Side-chain changes in a minibinder against a DUF2325 protein

The target was a DUF2325 domain-containing protein from Sandaracinus amylolyticus, possibly a single domain of it. The site lay toward its C-terminus, where a β-strand, nearby loops and helices offered a mixture of arginines and nonpolar side chains.

Target sequence: MRLALIGGISRSADTYRKLAGDMGHALEVHDGEVGGRGSVGLRSVIARADVVLVLTDVNSHGAVGIARREAREAGKPAVLLRRCGLARLRALLETL

Starting binder, 75 residues: MNVKVYFEVLLLFKLDDGTIQFEGKVTYGELVKLVAAFADEVKEIILKTAEGKEFKFTEFEDFKKELKKLVKEAQ

Modelled complex:
């Protein structure tokens, strides 16, 4: 399954991708920037994903709104949560 | 159960450190799995359907029973 993580920090992204990969999934990380051309990349990441995770602590309200809208328009389920550490990501991936 | 029956839902999990919100189209099986993933952390589950009905659960078995009813009504 492919997951999109919106709002992930680039330095931590490799750890999250490795966890997903070890469990047979693929994780794509987007930093949540939507100004300028950032929203184009966001739409593409969401379109490739089976599930979209939107971190509400690190994204602006506008970025969260755009991510929710793009997921809905692409027919992708969205999960909004304040933060997603490795334990939460693992728990989610074990059920998928 | 009919394979490929989708629900348009808003699902809220209340935890000690905030709320996890799920929204979108899901099958019955996917919805049960999502709830199970957070079952140990969750204090309350709130399910809102596209028709505007709202259900609150503190027990996973009650959630599953109501969800099965919603599947039958969707058929």
């Amino acid at each position: 399954m492919r997951l999109a993580l919106i709002g992930g920090i680039s330095r931590s992204a490799d750890t999250y991708r490795k966890l997903a990969g070890d469990m047979g999934h693929a994780l794509e990380v987007h930093d949540g920037e939507v100004g300028g051309r950032g929203s184009v990349g966001l739409r593409s990441v969401i379109a490739r994903a089976d599930v979209v995770l939107v971190l509400t602590d690190v994204n602006s309200h506008g970025a969260v709104g755009i991510a929710r809208r793009e997921a809905r328009e692409a027919g992708k389920p969205a999960v909004l949560l304040r933060r997603c550490g490795l334990a939460r990501l693992r728990a989610l991936l074990e059920t998928l | 159960m009919n394979v490929k029956v989708y629900f348009e839902v808003l699902l809220l999990f209340k935890l000690d450190d905030g709320t996890i919100q799920f929204e979108g189209k899901v099958t019955y099986g996917e919805l049960v799995k999502l709830v199970a993933a957070f079952a140990d952390e969750v204090k309350e589950i709130i399910l809102k359907t596209a028709e505007g009905k709202e259900f609150k659960f503190t027990e996973f078995e009650d959630f599953k029973k109501e969800l099965k009813k919603l599947v039958k009504e969707a058929q």

All structures and binding effects described here came from computation, and none was measured.

In the starting model, the binder's second strand paired with the target's strand: binder Gln21 and Glu23 made backbone hydrogen bonds with target Leu80 and Ala78, while binder Ile20 and Phe22 added side-chain packing. The binder's first helix lay against target Arg88 and Thr95, and binder Asp17 and Glu41 formed salt bridges with Arg88. Each round tested a binder mutation against the baseline, the best design up to that point.

Round 1. With p.Glu23Tyr, the binder was expected to bind less tightly. Glu23, on the second strand, had combined its backbone hydrogen bond to target Ala78 with a salt bridge to target Arg68. The tyrosine variant could not be placed on the target with confidence, so its contacts were unknown. Trading a negative charge for a bulky neutral ring was a plausible cause, and the mutation was dropped.

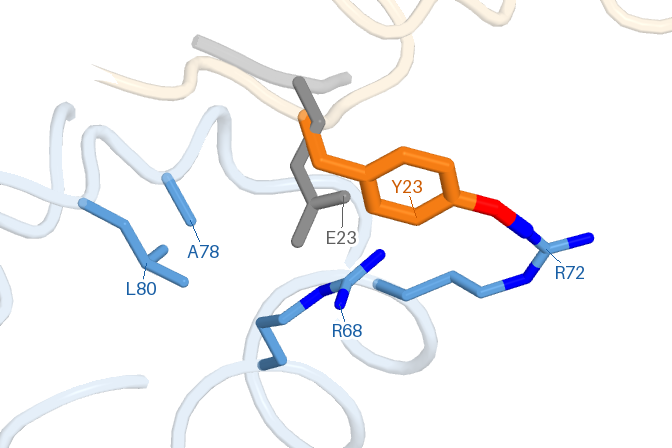
Close-up of p.Glu23Tyr, with the old side chain in gray, the new one in orange, and target Arg68, Arg72, Ala78 and Leu80 in blue. Each close-up shows one of several predicted models, with close polar atoms joined by dashes; the description keeps to bonds found in a majority of the models.

Round 2. The p.Phe38Gly variant was predicted to bind the target worse, and it was set aside. From the first helix, Phe38 had rested against target Arg88, whose long side chain offers a good surface for an aromatic ring. No reliable complex emerged with glycine, which removed that ring and, being very flexible, may also have weakened the helix.

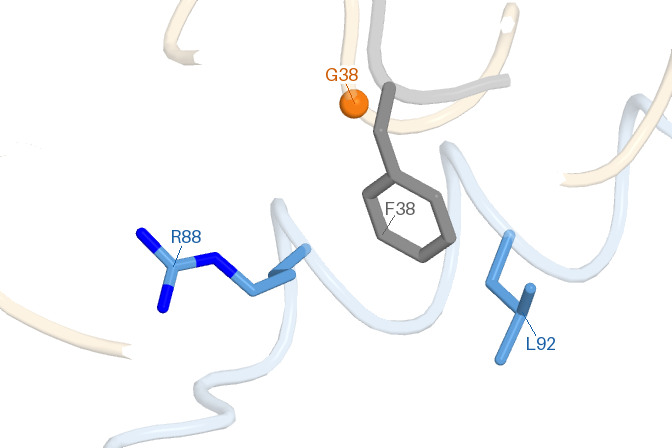
Close-up of p.Phe38Gly with target Arg88 and Leu92.

Round 3. Next came p.Val26Ile, which helped predicted binding and became the baseline. Val26, on the second strand, had only grazed target Pro77, and isoleucine made no lasting target contact. The gains lay elsewhere: binder Leu15 settled against target Arg88, binder Thr19 formed a backbone hydrogen bond with target Arg82, and binder Phe38 reached target Ala91. Binder Phe22 lost touch with target Val79. The larger side chain may have altered the binder's internal packing and so the way it sat on the target.

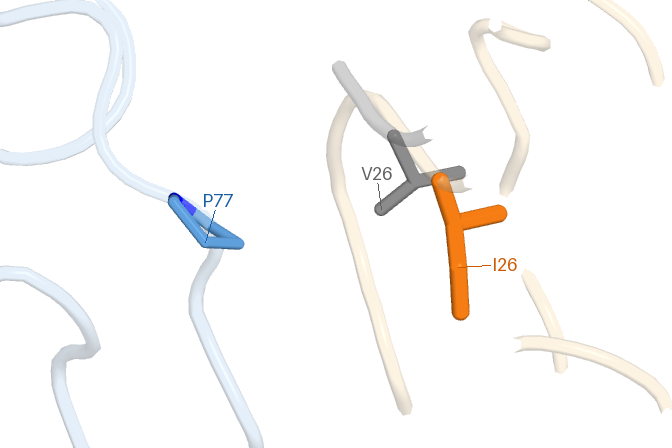
Close-up of p.Val26Ile with target Pro77.

Round 4. Once p.Thr19Ile was introduced, the modelled binder held the target much as before. Isoleucine kept this second-strand position's backbone hydrogen bond to target Arg82 and added packing against the same residue. Both threonine and isoleucine are β-branched and suit strands, which may explain the tolerance. The extra contact brought no clear benefit, so Thr19 stayed.

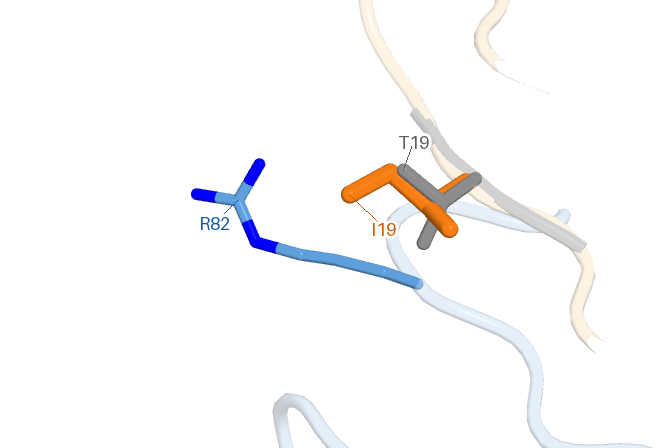
Close-up of p.Thr19Ile with target Arg82.

Round 5. The computed effect of p.Glu23Ile was to reduce target engagement relative to the baseline. Isoleucine preserved the backbone bond to target Ala78 and lay against target Arg68 and Leu80, but the salt bridge was gone, and binder Lys33 no longer packed against target Thr95. Together with the tyrosine result, this suggested that nonpolar contact was a poor substitute for a negative charge beside Arg68. Glu23 was retained.

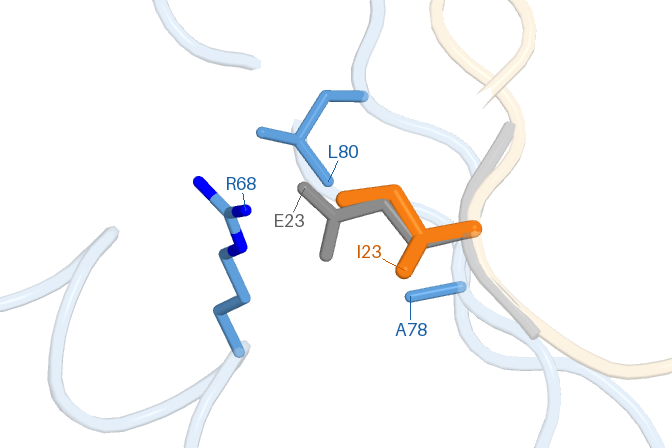
Close-up of p.Glu23Ile with target Arg68, Ala78 and Leu80.

Round 6. Predicted engagement of the target by the p.Phe38Met variant fell sharply. In the baseline, the Phe38 ring spanned target Arg88, Ala91 and Leu92; with methionine, the model found no convincing binding arrangement. Methionine is hydrophobic but slender and flexible, so the patch probably needed a broad, rigid surface as well as nonpolar character. The mutation was discarded.

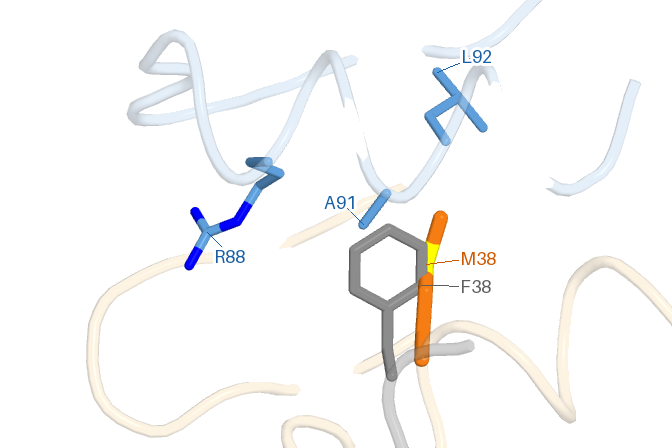
Close-up of p.Phe38Met with target Arg88, Ala91 and Leu92.

Round 7. With p.Leu15Asn, weaker binding was expected. Leu15, on the first strand, had leaned on target Arg88, which the polar asparagine hardly reached. The bond from binder Thr19 to target Arg82 disappeared, as did the contact of binder Phe38 with target Ala91. Binder Asp17 gained a hydrogen bond to target Arg82 and a salt bridge to Arg83, and binder Phe22 regained target Val79, but these evidently did not compensate. Leucine stayed, apparently a better match for the nonpolar stem of Arg88.

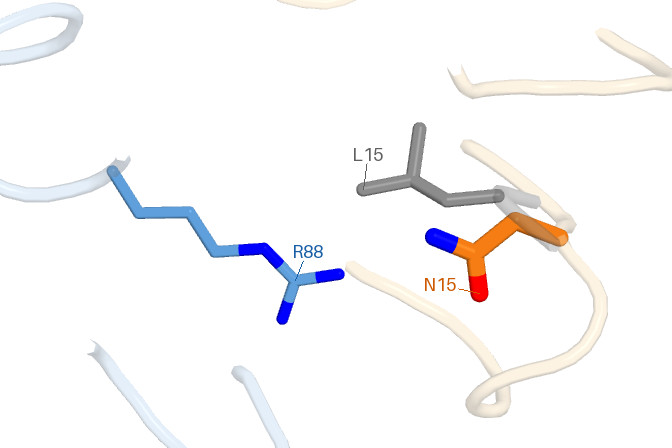
Close-up of p.Leu15Asn with target Arg88.

Round 8. The p.Ile20Val variant bound worse in the prediction and was not kept. Valine, shorter by one carbon, still packed from the second strand against target Leu81. However, the binder lost the contacts of Leu15 with target Arg88 and Phe38 with target Ala91, along with the Thr19 backbone bond, while Asp17 gained a salt bridge to target Arg83. A small loss of bulk seemed enough to shift the surrounding interface.

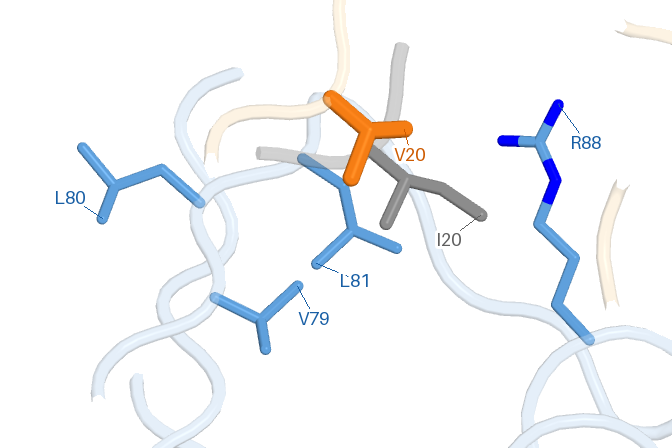
Close-up of p.Ile20Val with target Val79, Leu80, Leu81 and Arg88.

Round 9. Then came p.Leu34Val, which badly hurt predicted binding and left the position of the binder uncertain. Leu34, in the first helix, had only brushed target Leu92 and Thr95, so its direct contacts hardly explained so large a loss. Valine is shorter and less suited to helices, and may have disturbed the support for Phe38 one turn away. Leu34 remained.

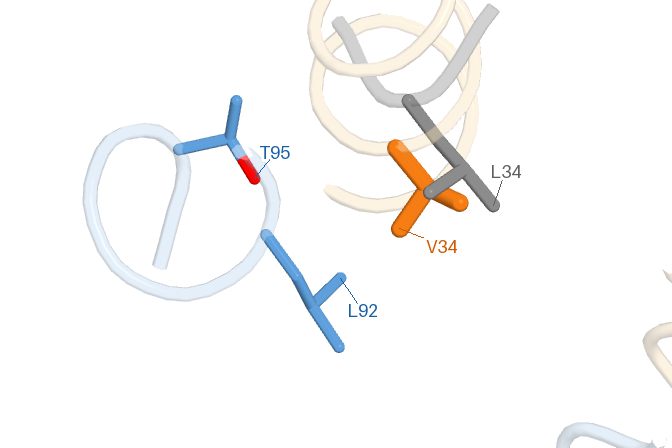
Close-up of p.Leu34Val with target Leu92 and Thr95.

Round 10. Once p.Phe38Leu was in place, the binder was predicted to hold the target more loosely. Where the ring had covered target Arg88, Ala91 and Leu92, leucine merely skimmed Leu92. Binder Leu15 and Asp17 both lost their contacts with Arg88, Asp17 pairing with target Arg83 instead, and the Thr19 backbone bond was lost too. Phenylalanine was kept; its ring appeared to help organize the interface around Arg88.

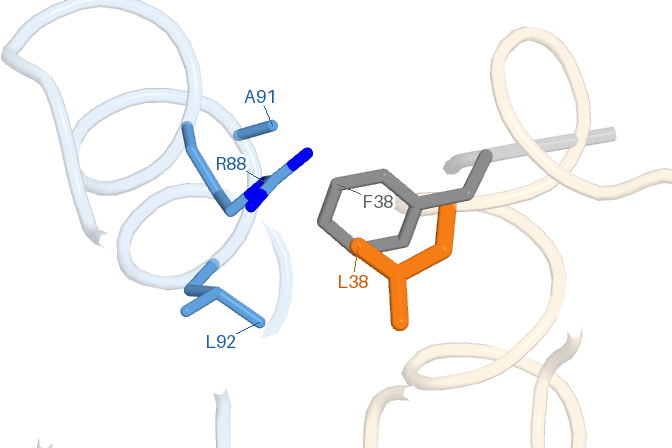
Close-up of p.Phe38Leu with target Arg88, Ala91 and Leu92.

Round 11. Under p.Asp17Tyr, computed target engagement dropped far below the baseline, and no dependable complex was obtained. Asp17, in the loop between the first and second strands, had made a backbone hydrogen bond to target Arg83 and a salt bridge to target Arg88. A small acid suits such positive surroundings, whereas tyrosine removed the charge and may have crowded the loop. The mutation was rejected.

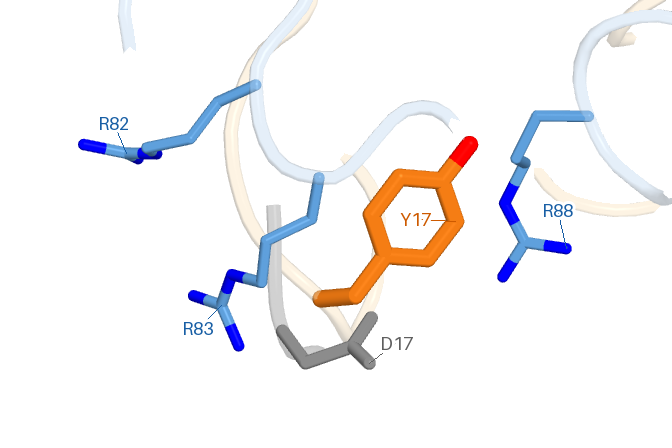
Close-up of p.Asp17Tyr with target Arg82, Arg83 and Arg88.

Round 12. Predicted engagement by the p.Thr27Ser variant strengthened, and it became the new baseline, carrying Ile26 with it. Neither threonine nor serine at this second-strand position made a stable target contact. Removing a methyl group may have subtly adjusted the binder's own structure, but the contacts did not explain the gain.

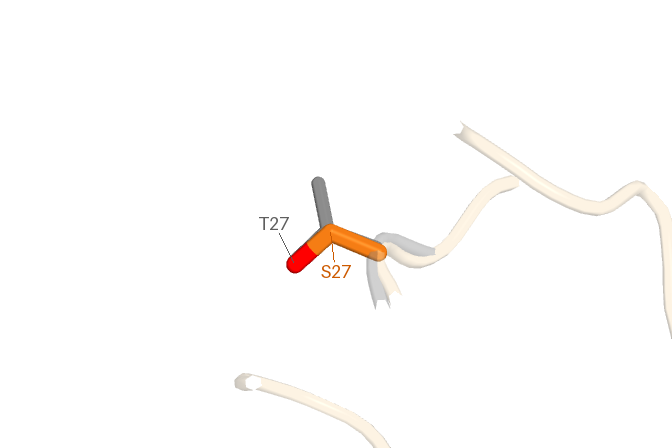
Close-up of p.Thr27Ser, with no target residue near enough to be drawn.

Round 13. With p.Ile20Val, now tested on the baseline containing Ser27, the binder was expected to bind much less tightly. Isoleucine here touched target Leu81 and Cys84, whereas valine reached only Leu81. The wider changes of round 8 recurred: Leu15, Thr19 and Phe38 lost the same target contacts, and Asp17 picked up target Arg83. The repetition supported a need for the full reach of Ile20, which stayed.

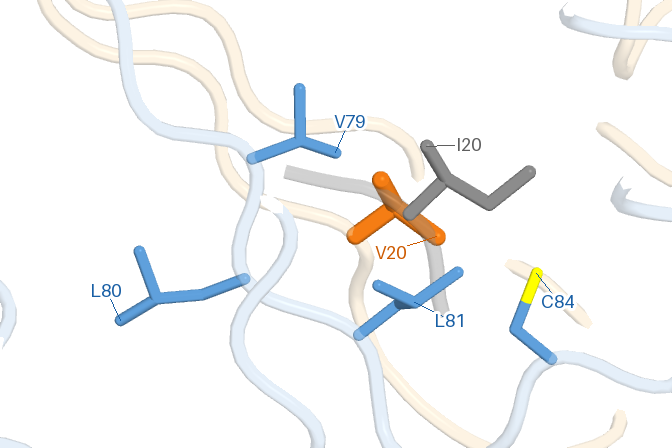
Close-up of p.Ile20Val with target Val79, Leu80, Leu81 and Cys84.

Round 14. The p.Phe38Glu variant was predicted to bind far worse, with no trustworthy placement on the target. An acid near target Arg88 might seem attractive, but Phe38 also covered the nonpolar Ala91 and Leu92, where burying a charge would be costly. Like glycine, methionine and leucine, glutamate lacked the broad ring, the likeliest shared reason for their losses. It was not adopted.

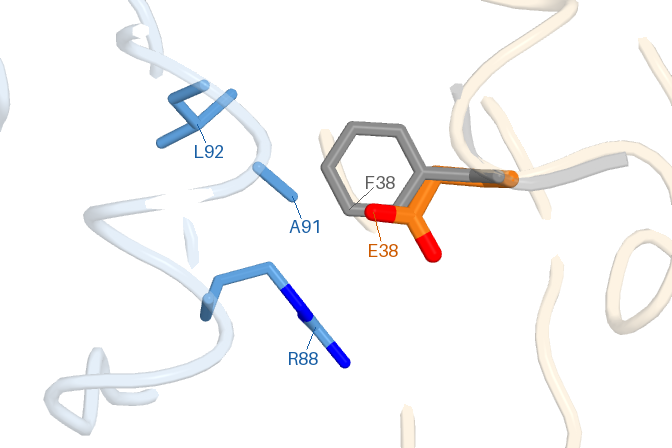
Close-up of p.Phe38Glu with target Arg88, Ala91 and Leu92.

Round 15. Next was p.Leu31Met, which improved predicted binding and joined Ile26 and Ser27 in the baseline. Position 31 lay in the first helix and had no persistent target contact with either side chain. The more flexible methionine might have fitted better within the binder, although the interface contacts offered no explanation.

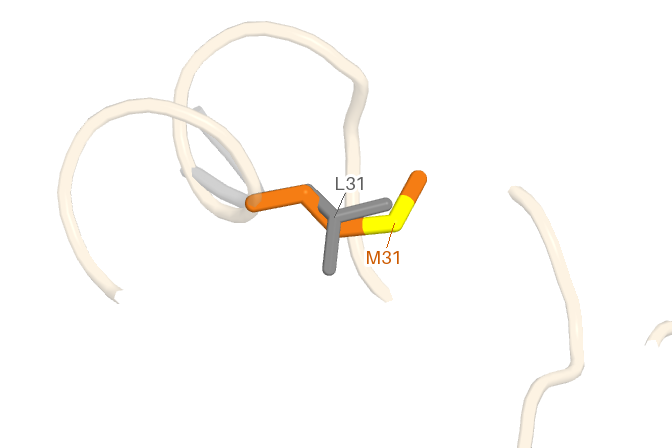
Close-up of p.Leu31Met, with no target residue near enough to be drawn.

Round 16. Once p.Gln21Arg was introduced, the modelled binder held the target far more loosely. Like glutamine, arginine on the second strand made a backbone hydrogen bond with target Leu80 and packed against it. It also brought a positive charge close to target Arg68. Repulsion probably outweighed the preserved contacts and a new salt bridge from binder Asp17 to target Arg83. The neutral Gln21 was kept.

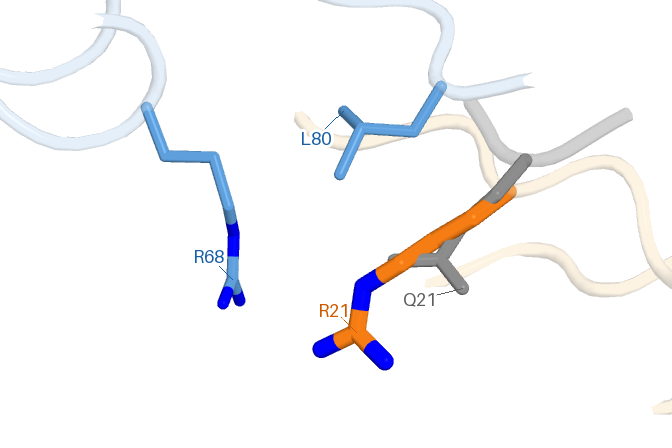
Close-up of p.Gln21Arg with target Arg68 and Leu80.

Round 17. The computed effect of p.Lys48Thr left target engagement comparable to the baseline. This third-strand position made no regular target contact before or after. Removing a positive charge away from the interface apparently mattered little, even against an arginine-rich site, and the mutation was not carried forward.

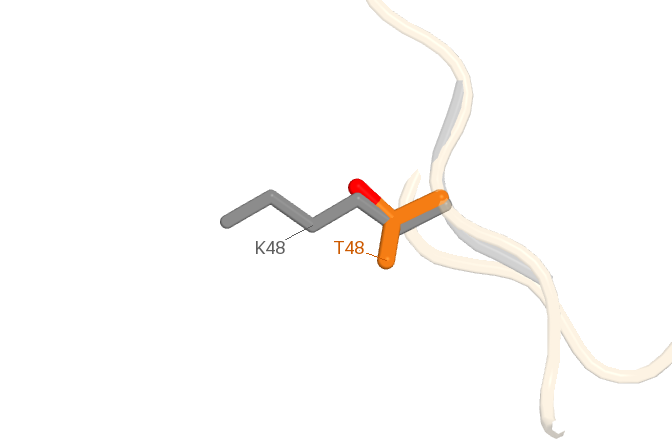
Close-up of p.Lys48Thr, with no target residue near enough to be drawn.

Round 18. Predicted engagement by the p.Val3Glu variant was essentially unchanged. Position 3 sat in a loop near the binder's N-terminus, where neither residue had a sustained target contact. The added acid was presumably too remote to benefit from the target's arginines, and the baseline stood.

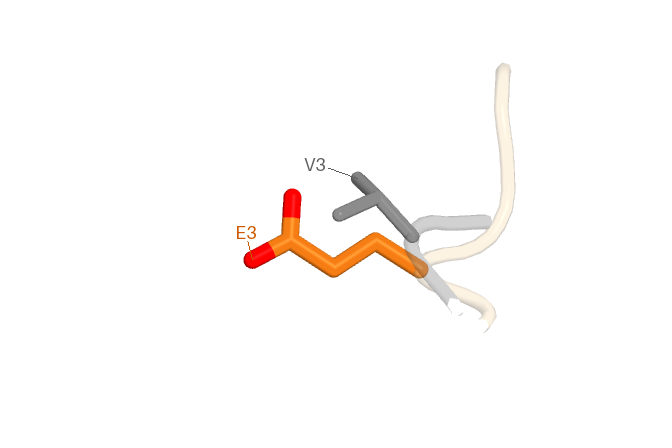
Close-up of p.Val3Glu, with no target residue near enough to be drawn.

The best design overall was p.Val26Ile/p.Thr27Ser/p.Leu31Met. It was predicted to bind far better than the starting design, with a confidently modelled interface, although none of its new side chains made steady contact with the target.

Final binder: MNVKVYFEVLLLFKLDDGTIQFEGKISYGEMVKLVAAFADEVKEIILKTAEGKEFKFTEFEDFKKELKKLVKEAQ

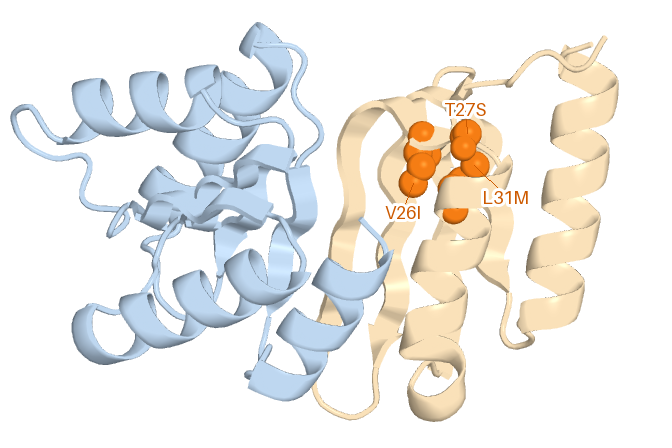
The whole final complex, with the target in pale blue, the binder in pale orange, and the side chains that differ from the start as orange spheres.

For this target, the predictions favored a paired strand supported by close packing and well-placed acids. Binder positions 19, 21 and 23 made the backbone bonds to target Arg82, Leu80 and Ala78. Position 19 accepted threonine or isoleucine, position 20 preferred isoleucine against target Leu81, and position 21 did better with neutral glutamine than with arginine. Binder Phe22, never varied, rested on target Pro77.

Around the target helix, the models favored the aromatic Phe38 over target Arg88, Ala91 and Leu92, with binder Leu15 against Arg88 and binder Leu34 against Thr95. They also favored acids at binder positions 17 and 23, facing target Arg88 and Arg68. The salt bridge from binder Glu41 to Arg88 and the contacts of binder Lys33 with Thr95 completed the interface, but neither position was tested.

The changes to avoid, by these predictions, were shrinking Ile20 or Leu34, making position 15 polar, replacing Phe38 with a nonaromatic residue, removing the acid at position 17 or 23, and placing a positive charge near target Arg68. With the contact residues preserved, the computed gains came from conservative changes at positions 26, 27 and 31, just outside the interface.